Nanobody variants against a Polyangiales peptidylprolyl isomerase

Target, the peptidylprolyl isomerase or possibly one domain of it: MADAKRQRHPDEPAKITAKHILVKYAGAKKAPESVTRTREEGCLRAQEARSKLEQGASFADVVSEYSEEPGAKSREGSVGTIQRSDVVPQFADAAFELKPGEVSHVVETDYGFHVIMRTE

Starting nanobody (both chains are numbered sequentially, not by an antibody scheme): QVQLQESGGGLVQAGGSLRLSCAASGNIDSRYAYGWYRQAPGKEREFVAGIFWDGSTYYADSVKGRFTISRDNAKNTVYLQMNSLKPEDTAVYYCAVGRGGSFEDLGGDEYWGQGTQVTVSS

Predicted structure:
Amino acid sequence: MADAKRQRHPDEPAKITAKHILVKYAGAKKAPESVTRTREEGCLRAQEARSKLEQGASFADVVSEYSEEPGAKSREGSVGTIQRSDVVPQFADAAFELKPGEVSHVVETDYGFHVIMRTE
Amino acid sequence: QVQLQESGGGLVQAGGSLRLSCAASGNIDSRYAYGWYRQAPGKEREFVAGIFWDGSTYYADSVKGRFTISRDNAKNTVYLQMNSLKPEDTAVYYCAVGRGGSFEDLGGDEYWGQGTQVTVSS
Repeated sequence: MADAKRQRHPDEPAKITAKHILVKYAGAKKAPESVTRTREEGCLRAQEARSKLEQGASFADVVSEYSEEPGAKSREGSVGTIQRSDVVPQFADAAFELKPGEVSHVVETDYGFHVIMRTE
Repeated sequence: QVQLQESGGGLVQAGGSLRLSCAASGNIDSRYAYGWYRQAPGKEREFVAGIFWDGSTYYADSVKGRFTISRDNAKNTVYLQMNSLKPEDTAVYYCAVGRGGSFEDLGGDEYWGQGTQVTVSS
């Protein structure tokens, strides 16, 4: 799985605009009971989503198929403009290292597995 | 610490309209996004509508075209205009605020109101 223990980069931007896909698994924080896949299956499913993005699938389509974050489809995965302190460290570490247009590795948080794209 | 107070719920006939309000107080800044969620008996809480700090709005498919979210930044208040109400819209509606647009699943500060009942009868 992704190593999310990177320290804050001294030159990182104060704010970024991002979107993400969240794949949940049974036992993840706030996972609905309808999600029965294991953690290992969740990781593989997130890797599949990331692979589709690398092959040129639209982010909105991958969000619609894979993301289990409430309201993600309506937002096309957008999380808006954020500061590092607005999100959990594992998400922030991965997101704030991205250049505009880049997609992260699969990142685990207590909520599940994320694939993050920085848009600005 | 943020406190949210919903108002405007009640009983309404199918086809009717209601306007919910959510007044936020406490340490609110411009990076908070607002959302409306609802929970019917025996069902999981579901997303209804959201508005980001930049004014972008988002809706669940089941309410698109019927509900409109808006906000008044001077009053730290968010509204949900609900038109063409249907019995399946019956639920407790919750106002929520958080950072990053998805305050359930990104771990930033999140705050929830206590909910307001909306009942749509035929």

All structures and binding outcomes here are predictions from modeled complexes, not measurements.

1. R99E/L106F changed CDR3, where Arg99 made a salt bridge with the target's Asp86. Leu106 lay against target residues His20, Val79, Val87 and Phe91, with a main-chain hydrogen bond to Val88. Modeling placed the variant below the starting design, and it could not be positioned reliably. Glutamate may have been repelled by Asp86, or phenylalanine may have crowded the largely hydrophobic pocket.

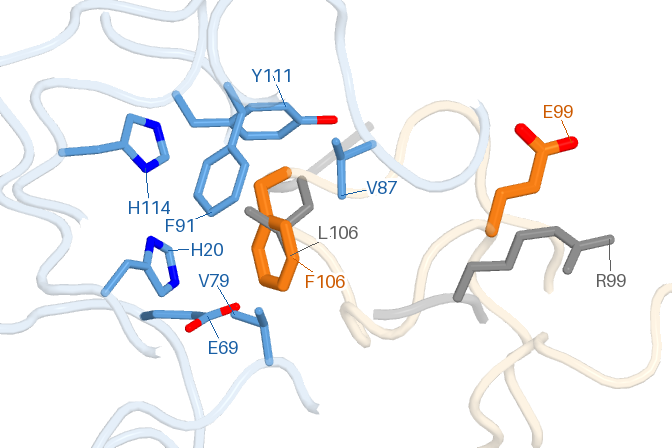
R99E/L106F with target residues including His20, Val87 and Phe91, with old side chains in gray, new ones in orange and the target's residues in blue. Throughout, dashed lines are the polar contacts of just the one model drawn; only those that persist from model to model count as bonds in the text.

2. F103W/D105S also altered CDR3. Phe103 only grazed the target's Lys30, while Asp105 touched target residues Leu22, Glu69 and Tyr111 and paired with Lys24. The resulting binder was predicted to be about as tight as the starting design. Trp103 made a backbone hydrogen bond to Tyr111, Ser105 hydrogen-bonded to Glu69, and the binder's Glu104 lost its backbone bond to Lys30. Removing an acid from beside Glu69 perhaps offset the lost salt bridge.

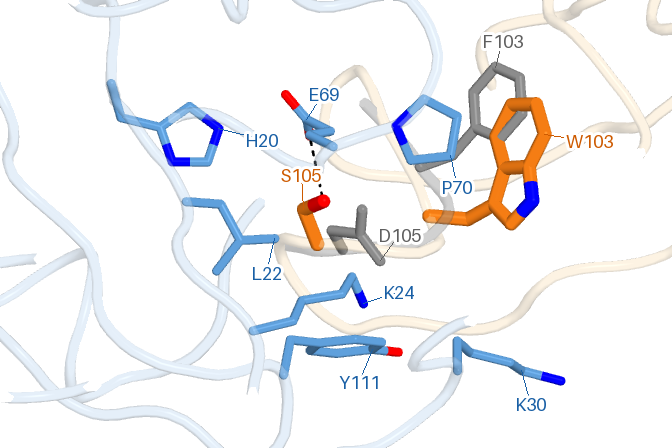
F103W/D105S with the target's Lys24, Lys30, Glu69 and Tyr111.

3. D105N/L106I replaced the aspartate paired with the target's Lys24 and the leucine in the pocket. The variant seemed, in the model, to bind about as strongly as the starting design. Asn105 kept the aspartate's packing and hydrogen-bonded to Lys24, and Ile106 kept the pocket contacts except His20. The binder's Tyr59 and Glu104 lost backbone bonds. Apparently the charge at 105 was dispensable and a similar aliphatic residue could serve at 106.

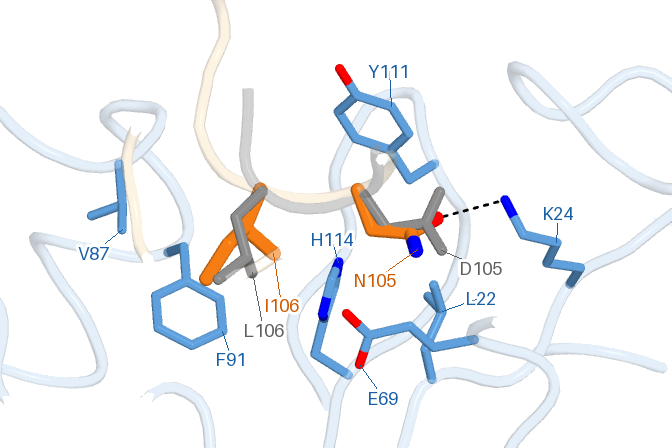
D105N/L106I with the target's Lys24, Glu69, Val87 and Phe91.

4. Y59V/D105Y changed Tyr59 in CDR2, whose backbone bonded to the target's Ser74, and again the aspartate between the target's Lys24 and Glu69. With these mutations, recognition was predicted to improve, and the variant became the best design so far. Val59 had no stable contact, and Tyr105 made a backbone bond to the target's Tyr111. Elsewhere the binder's Glu104 took over the Lys24 salt bridge and reached Leu22, and Gly100 gained a main-chain bond to Asp86, though some packing at Ser78 and Val79 was lost. A resettled CDR3 may explain the gain, but neither mutation was tested alone.

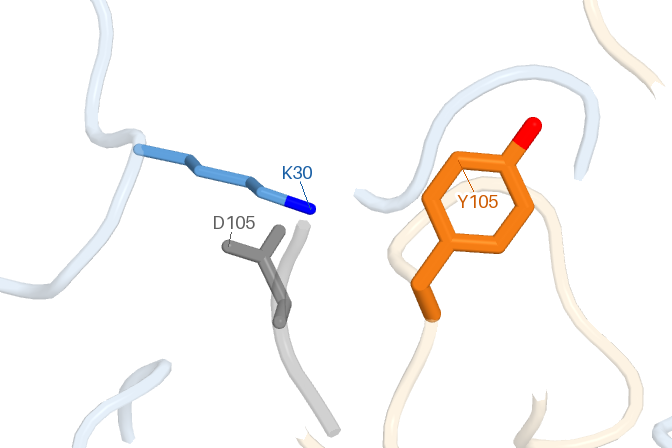
D105Y with the target's Lys30, the old binder laid onto the new pose.

5. R99N/E104K removed the salt bridges from Arg99 to the target's Asp86 and from Glu104 to its Lys24. Glu104 also touched target residues Leu22, Glu69, Pro70 and Tyr111, and its backbone bonded to Lys30. The pair appeared to hurt predicted binding badly, and no dependable pose emerged. Lysine at 104 would have faced the target's Lys24 and Lys30, so repulsion was a plausible contributor.

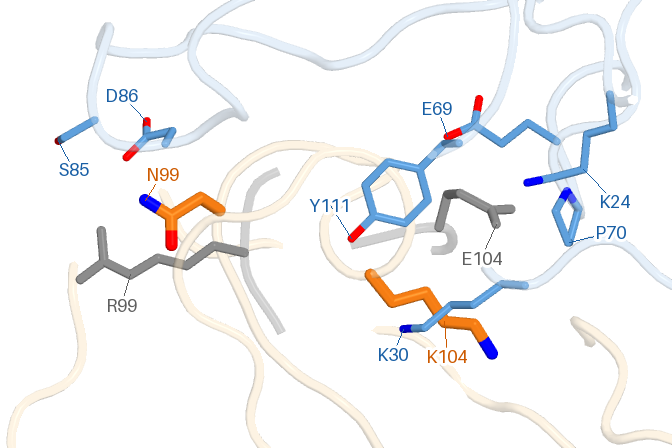
R99N/E104K with the target's Lys24, Lys30 and Asp86.

6. Y58R/G101L replaced Tyr58, which rested on the target's helical Ser74 and Arg75, and Gly101, which brushed its Ser78 and Val79. The calculation put the variant far below the best design so far, with its placement uncertain. Arginine would have exchanged an aromatic face for a like charge beside Arg75, and leucine may not have fitted where glycine had been.

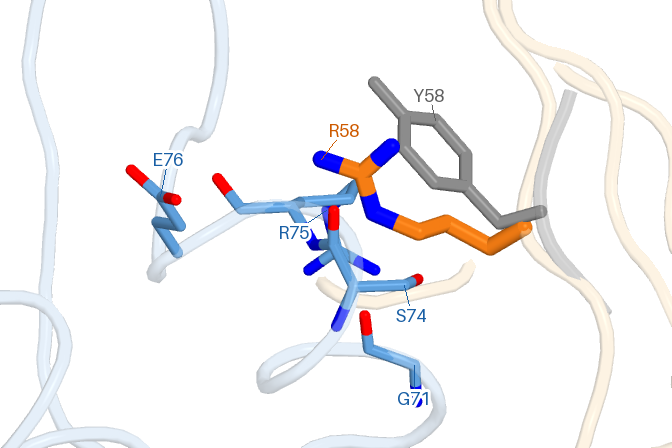
Y58R with the target's Ser74 and Arg75, the variant laid onto the earlier design's pose.

7. E104R/G108I changed the glutamate paired with the target's Lys24, and a glycine that skimmed target residues Lys29, Val88 and Tyr111. The modeled binder was looser than the best design so far. Ile108 found the target's Ser85 and Val87, but Arg104 lost the glutamate's contacts and sat near the like charge of Lys30. The binder's Tyr105 and Leu106 also lost contacts with Tyr111. Again, this lysine-rich patch seemed to disfavor a positive residue.

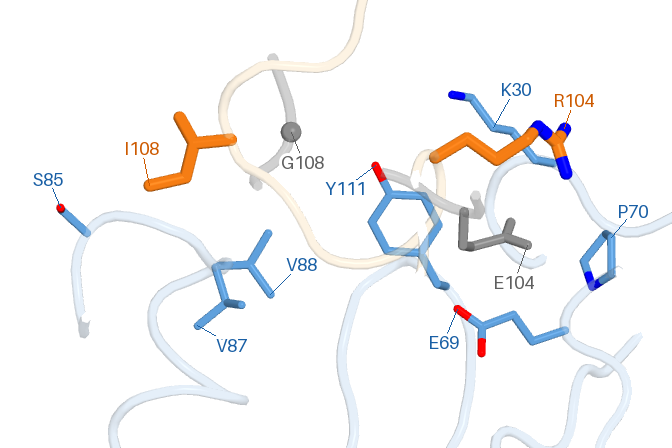
E104R/G108I with the target's Lys30, Ser85, Val87 and Tyr111.

8. E104W/L106H replaced that same glutamate and Leu106, which now lay against the target's Val87, Phe91 and Tyr111. Binding was predicted to be weaker than for the best design so far. His106 occupied the pocket and hydrogen-bonded to the target's His20 and Glu69, but Trp104 touched only Glu69, and the binder's Gly100 and Ser102 lost hydrogen bonds. The new polar contacts probably did not repay the loss of Glu104's interactions and the cost of burying histidine.

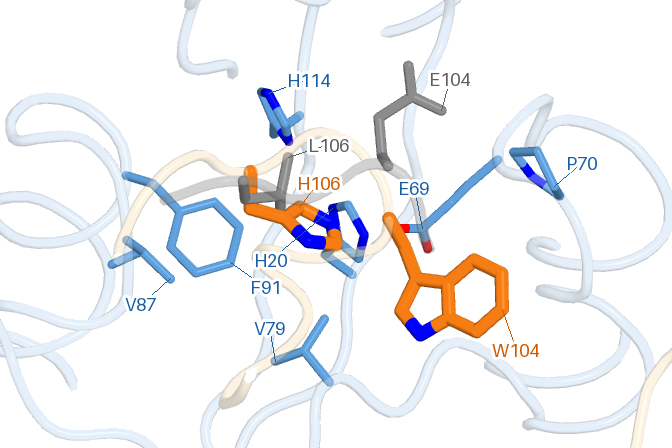
E104W/L106H with the target's His20, Glu69, Val87 and Phe91.

9. F103E/G107V changed Phe103, lightly in contact with the target's Glu69, Pro70 and Arg75, and Gly107, which shared a main-chain bond with its Asp86. On making these mutations, modeled recognition deteriorated sharply, and the pose was unresolved. An acid near Glu69 may have been unwelcome, or branched valine may have distorted the backbone that met Asp86.

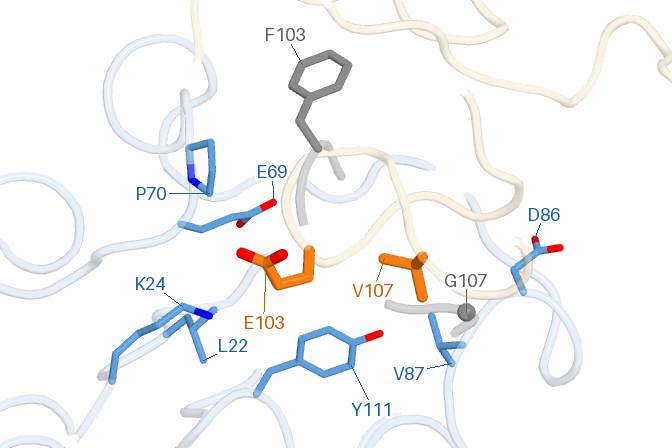
F103E/G107V with the target's Glu69, Pro70 and Asp86, the variant laid onto the earlier design's pose.

10. W53S/S102A shrank Trp53 in CDR2, which just reached the target's Thr81, and Ser102, which hydrogen-bonded to its Glu69. The pair seemed to help predicted binding and was carried forward. Ser53 made no lasting contact, while Ala102 settled against the target's Val79 and the backbone of the binder's Glu104 bonded to Glu69. Arg99 lost its salt bridge to Asp86, which was evidently not essential. A small nonpolar group may have suited Val79, although removing the little-used tryptophan could also have contributed.

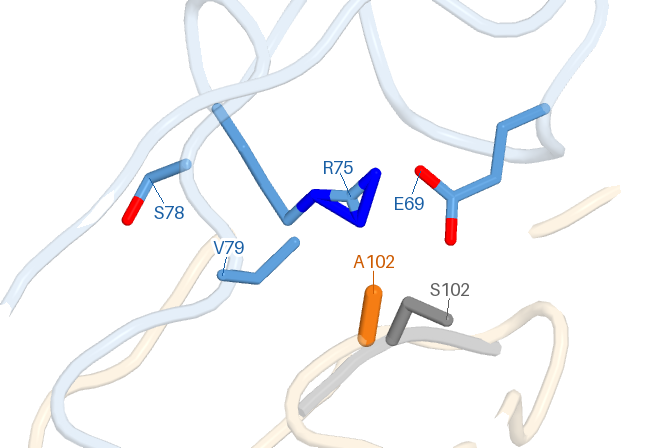
S102A with the target's Glu69, Arg75, Ser78 and Val79.

11. F103M/E104W replaced Phe103, now against the target's Arg75, and Glu104, which paired with its Lys24 and touched Leu22, Lys30, Glu69 and Tyr111. Modeling ranked the variant below the best design so far. Met103 made no persistent contact, and Trp104 kept only the backbone bond to Lys30. The binder's Tyr105 reached both lysines, but Gly100, Ala102 and Leu106 lost contacts. Bulk at 104 appeared to be no substitute for the carboxylate.

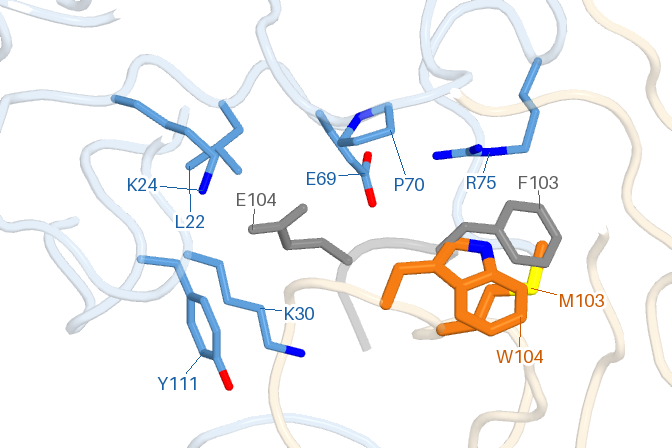
F103M/E104W with the target's Lys24, Lys30, Glu69 and Arg75.

12. D29S/S56K changed Asp29 in CDR1 and Ser56 in CDR2, neither of which consistently touched the target. The resulting binder was predicted to be tighter, and it became the best design so far. The new residues also stayed clear of the target, though the framework's Glu44 gained a hydrogen bond to the backbone of the target's Ser34. Local contacts did not explain the gain, which might reflect loop shape or the more positive net charge.

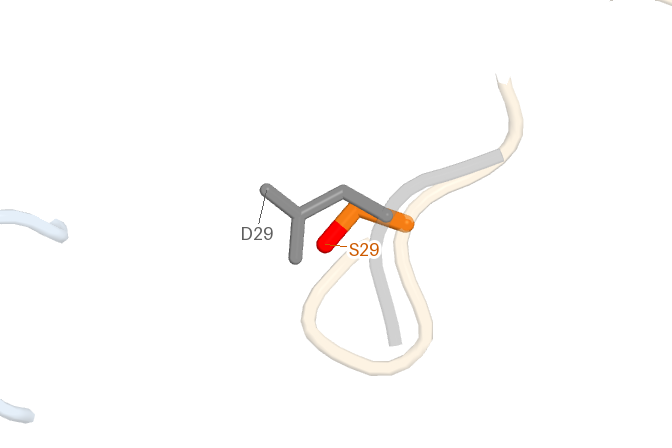
D29S, with no target residue close enough to be drawn.

13. F52D/R99L replaced Phe52 in CDR2, which covered the target's Arg75, Val79 and Gly80, and Arg99, which still leaned on its Asp86. The variant seemed to bind less strongly in the model than the best design so far. Leu99 still touched Asp86, but Asp52 made no stable contact, even with Arg75. In CDR3, Gly100, Phe103 and Glu104 lost contacts while Tyr105 gained some. A short acid probably could not cover the surface that the ring had.

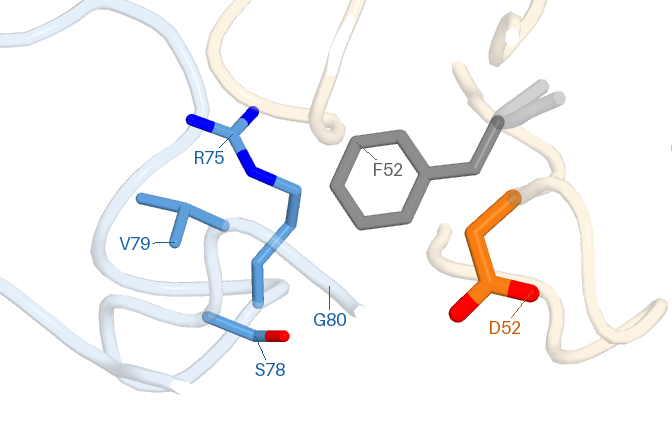
F52D with the target's Arg75, Ser78, Val79 and Gly80.

14. F52Y/Y58N changed both CDR2 rings that lay against the target's Arg75. With this pair, recognition was expected to deteriorate greatly. Tyr52 hydrogen-bonded to Arg75 but left the target's Val79 and Gly80, and Asn58 bonded to its Ser74 while still touching Arg75. The binder also lost the Glu44 bond to Ser34, the Asp61 salt bridge to Lys73 and the Ala102 contact with Val79. The added hydrogen bonds apparently could not replace the original aromatic packing.

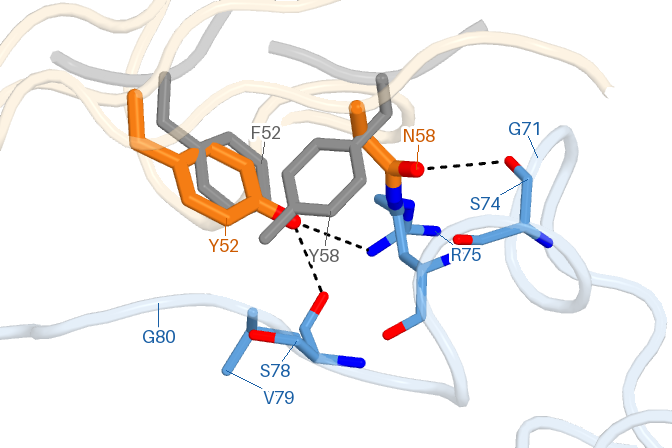
F52Y/Y58N with the target's Ser74, Arg75, Val79 and Gly80.

15. R31K/F103M replaced Arg31 in CDR1, which touched the target's Gln83 and paired with its Asp86, and Phe103, which met target residues Arg75 and, through its backbone, Glu69. These mutations appeared to hurt predicted binding severely. Lys31 only brushed Gln83, Ser85 and Asp86, Met103 only grazed Glu69, and the binder's Gly100, Ala102 and Glu104 lost contacts. The drop exceeded that of F103M/E104W, hinting that arginine's reach and broad guanidinium group mattered beyond its charge.

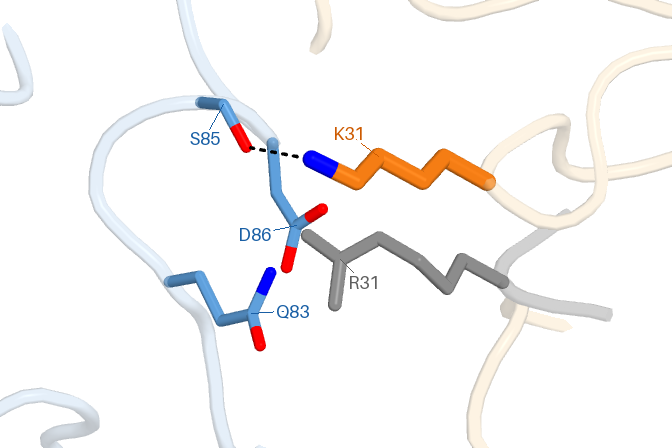
R31K with the target's Gln83, Ser85 and Asp86.

16. F52Y/R99L again changed the ring over the target's Arg75, Val79 and Gly80, and the arginine beside its Asp86. The prediction placed the variant below the best design so far. Tyr52 kept the ring's packing and added hydrogen bonds to Arg75 and the backbone of the target's Ser78, and Leu99 still touched Asp86. These contacts did not explain the decline, though losing positive charge near Asp86 may have contributed. The milder drop than with F52Y/Y58N suggested that Tyr58 had mattered there.

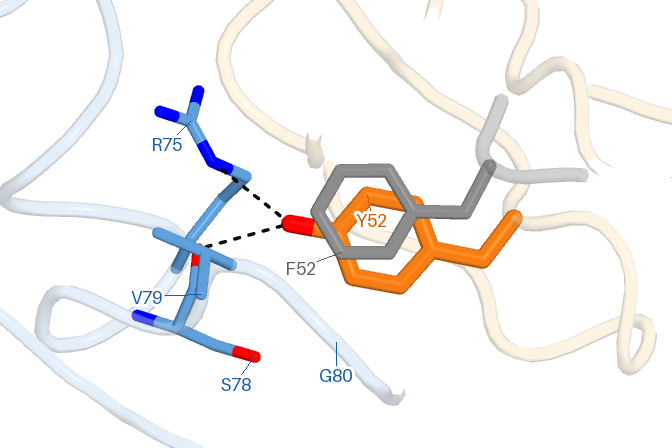
F52Y with the target's Arg75, Ser78, Val79 and Gly80.

17. V59Y/E110D restored tyrosine at 59, where the valine's backbone now bonded to the target's Ser74, and shortened Glu110, which lay against and paired with its Lys30. The binder was computed to be much looser than the best design so far. Tyr59 kept the backbone bond, and Asp110 kept the salt bridge but not the packing. The binder's Phe103 lost its bond to Glu69, and Glu104 lost its Leu22 contact and backbone bond to Lys30. The shorter acid may have displaced CDR3, or valine at 59 may have helped indirectly.

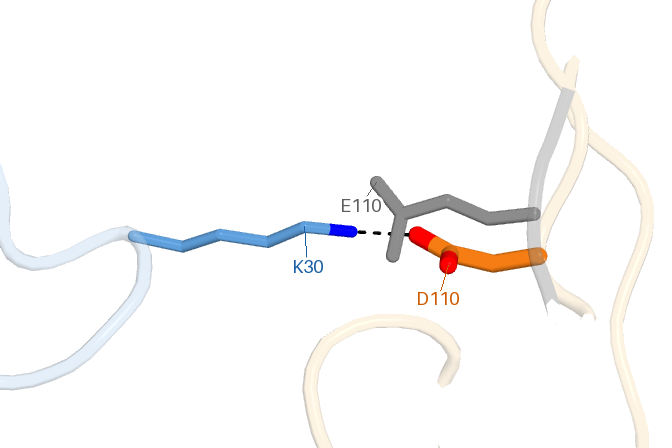
E110D with the target's Lys30.

The best design overall came from variant 12 and carried D29S/W53S/S56K/Y59V/S102A/D105Y. It was predicted to bind far better than the start, with moderate confidence in its modeled interface.

Final nanobody: QVQLQESGGGLVQAGGSLRLSCAASGNISSRYAYGWYRQAPGKEREFVAGIFSDGKTYVADSVKGRFTISRDNAKNTVYLQMNSLKPEDTAVYYCAVGRGGAFEYLGGDEYWGQGTQVTVSS

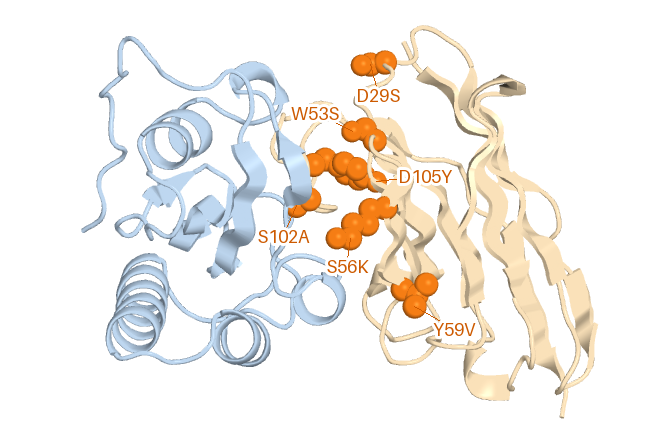
The whole final complex, with the target in pale blue, the binder in pale orange and side chains that differ from the start as orange spheres.

Because mutations came in pairs, the preferences at single positions remain inferences. In CDR3, the predictions favored long acids, Glu104 and Glu110, against the target's Lys24 and Lys30, and an aliphatic residue at 106 against its Val87 and Phe91. They favored small residues, with Ala102 beside the target's Val79, Gly101 retained, and Gly100 and Gly107 offering their backbones to its Asp86. Position 105 needed no charge, and tyrosine served in the best design.

Around the target's Arg75, the models preferred the aromatic rings of Phe52, Tyr58 and Phe103, and near its Asp86 they preferred Arg31 and Arg99. The framework contributed Phe47 against the target's Pro70 and Gly71, Asp61 against Lys73, and Glu44 against Ser34. The predictions argued against positive or bulky residues at 104, enlarging the CDR3 glycines, and trading aromatic packing for small polar groups. Even substitutions that kept the charge, at 31 and 110, appeared only in variants predicted to bind much more weakly.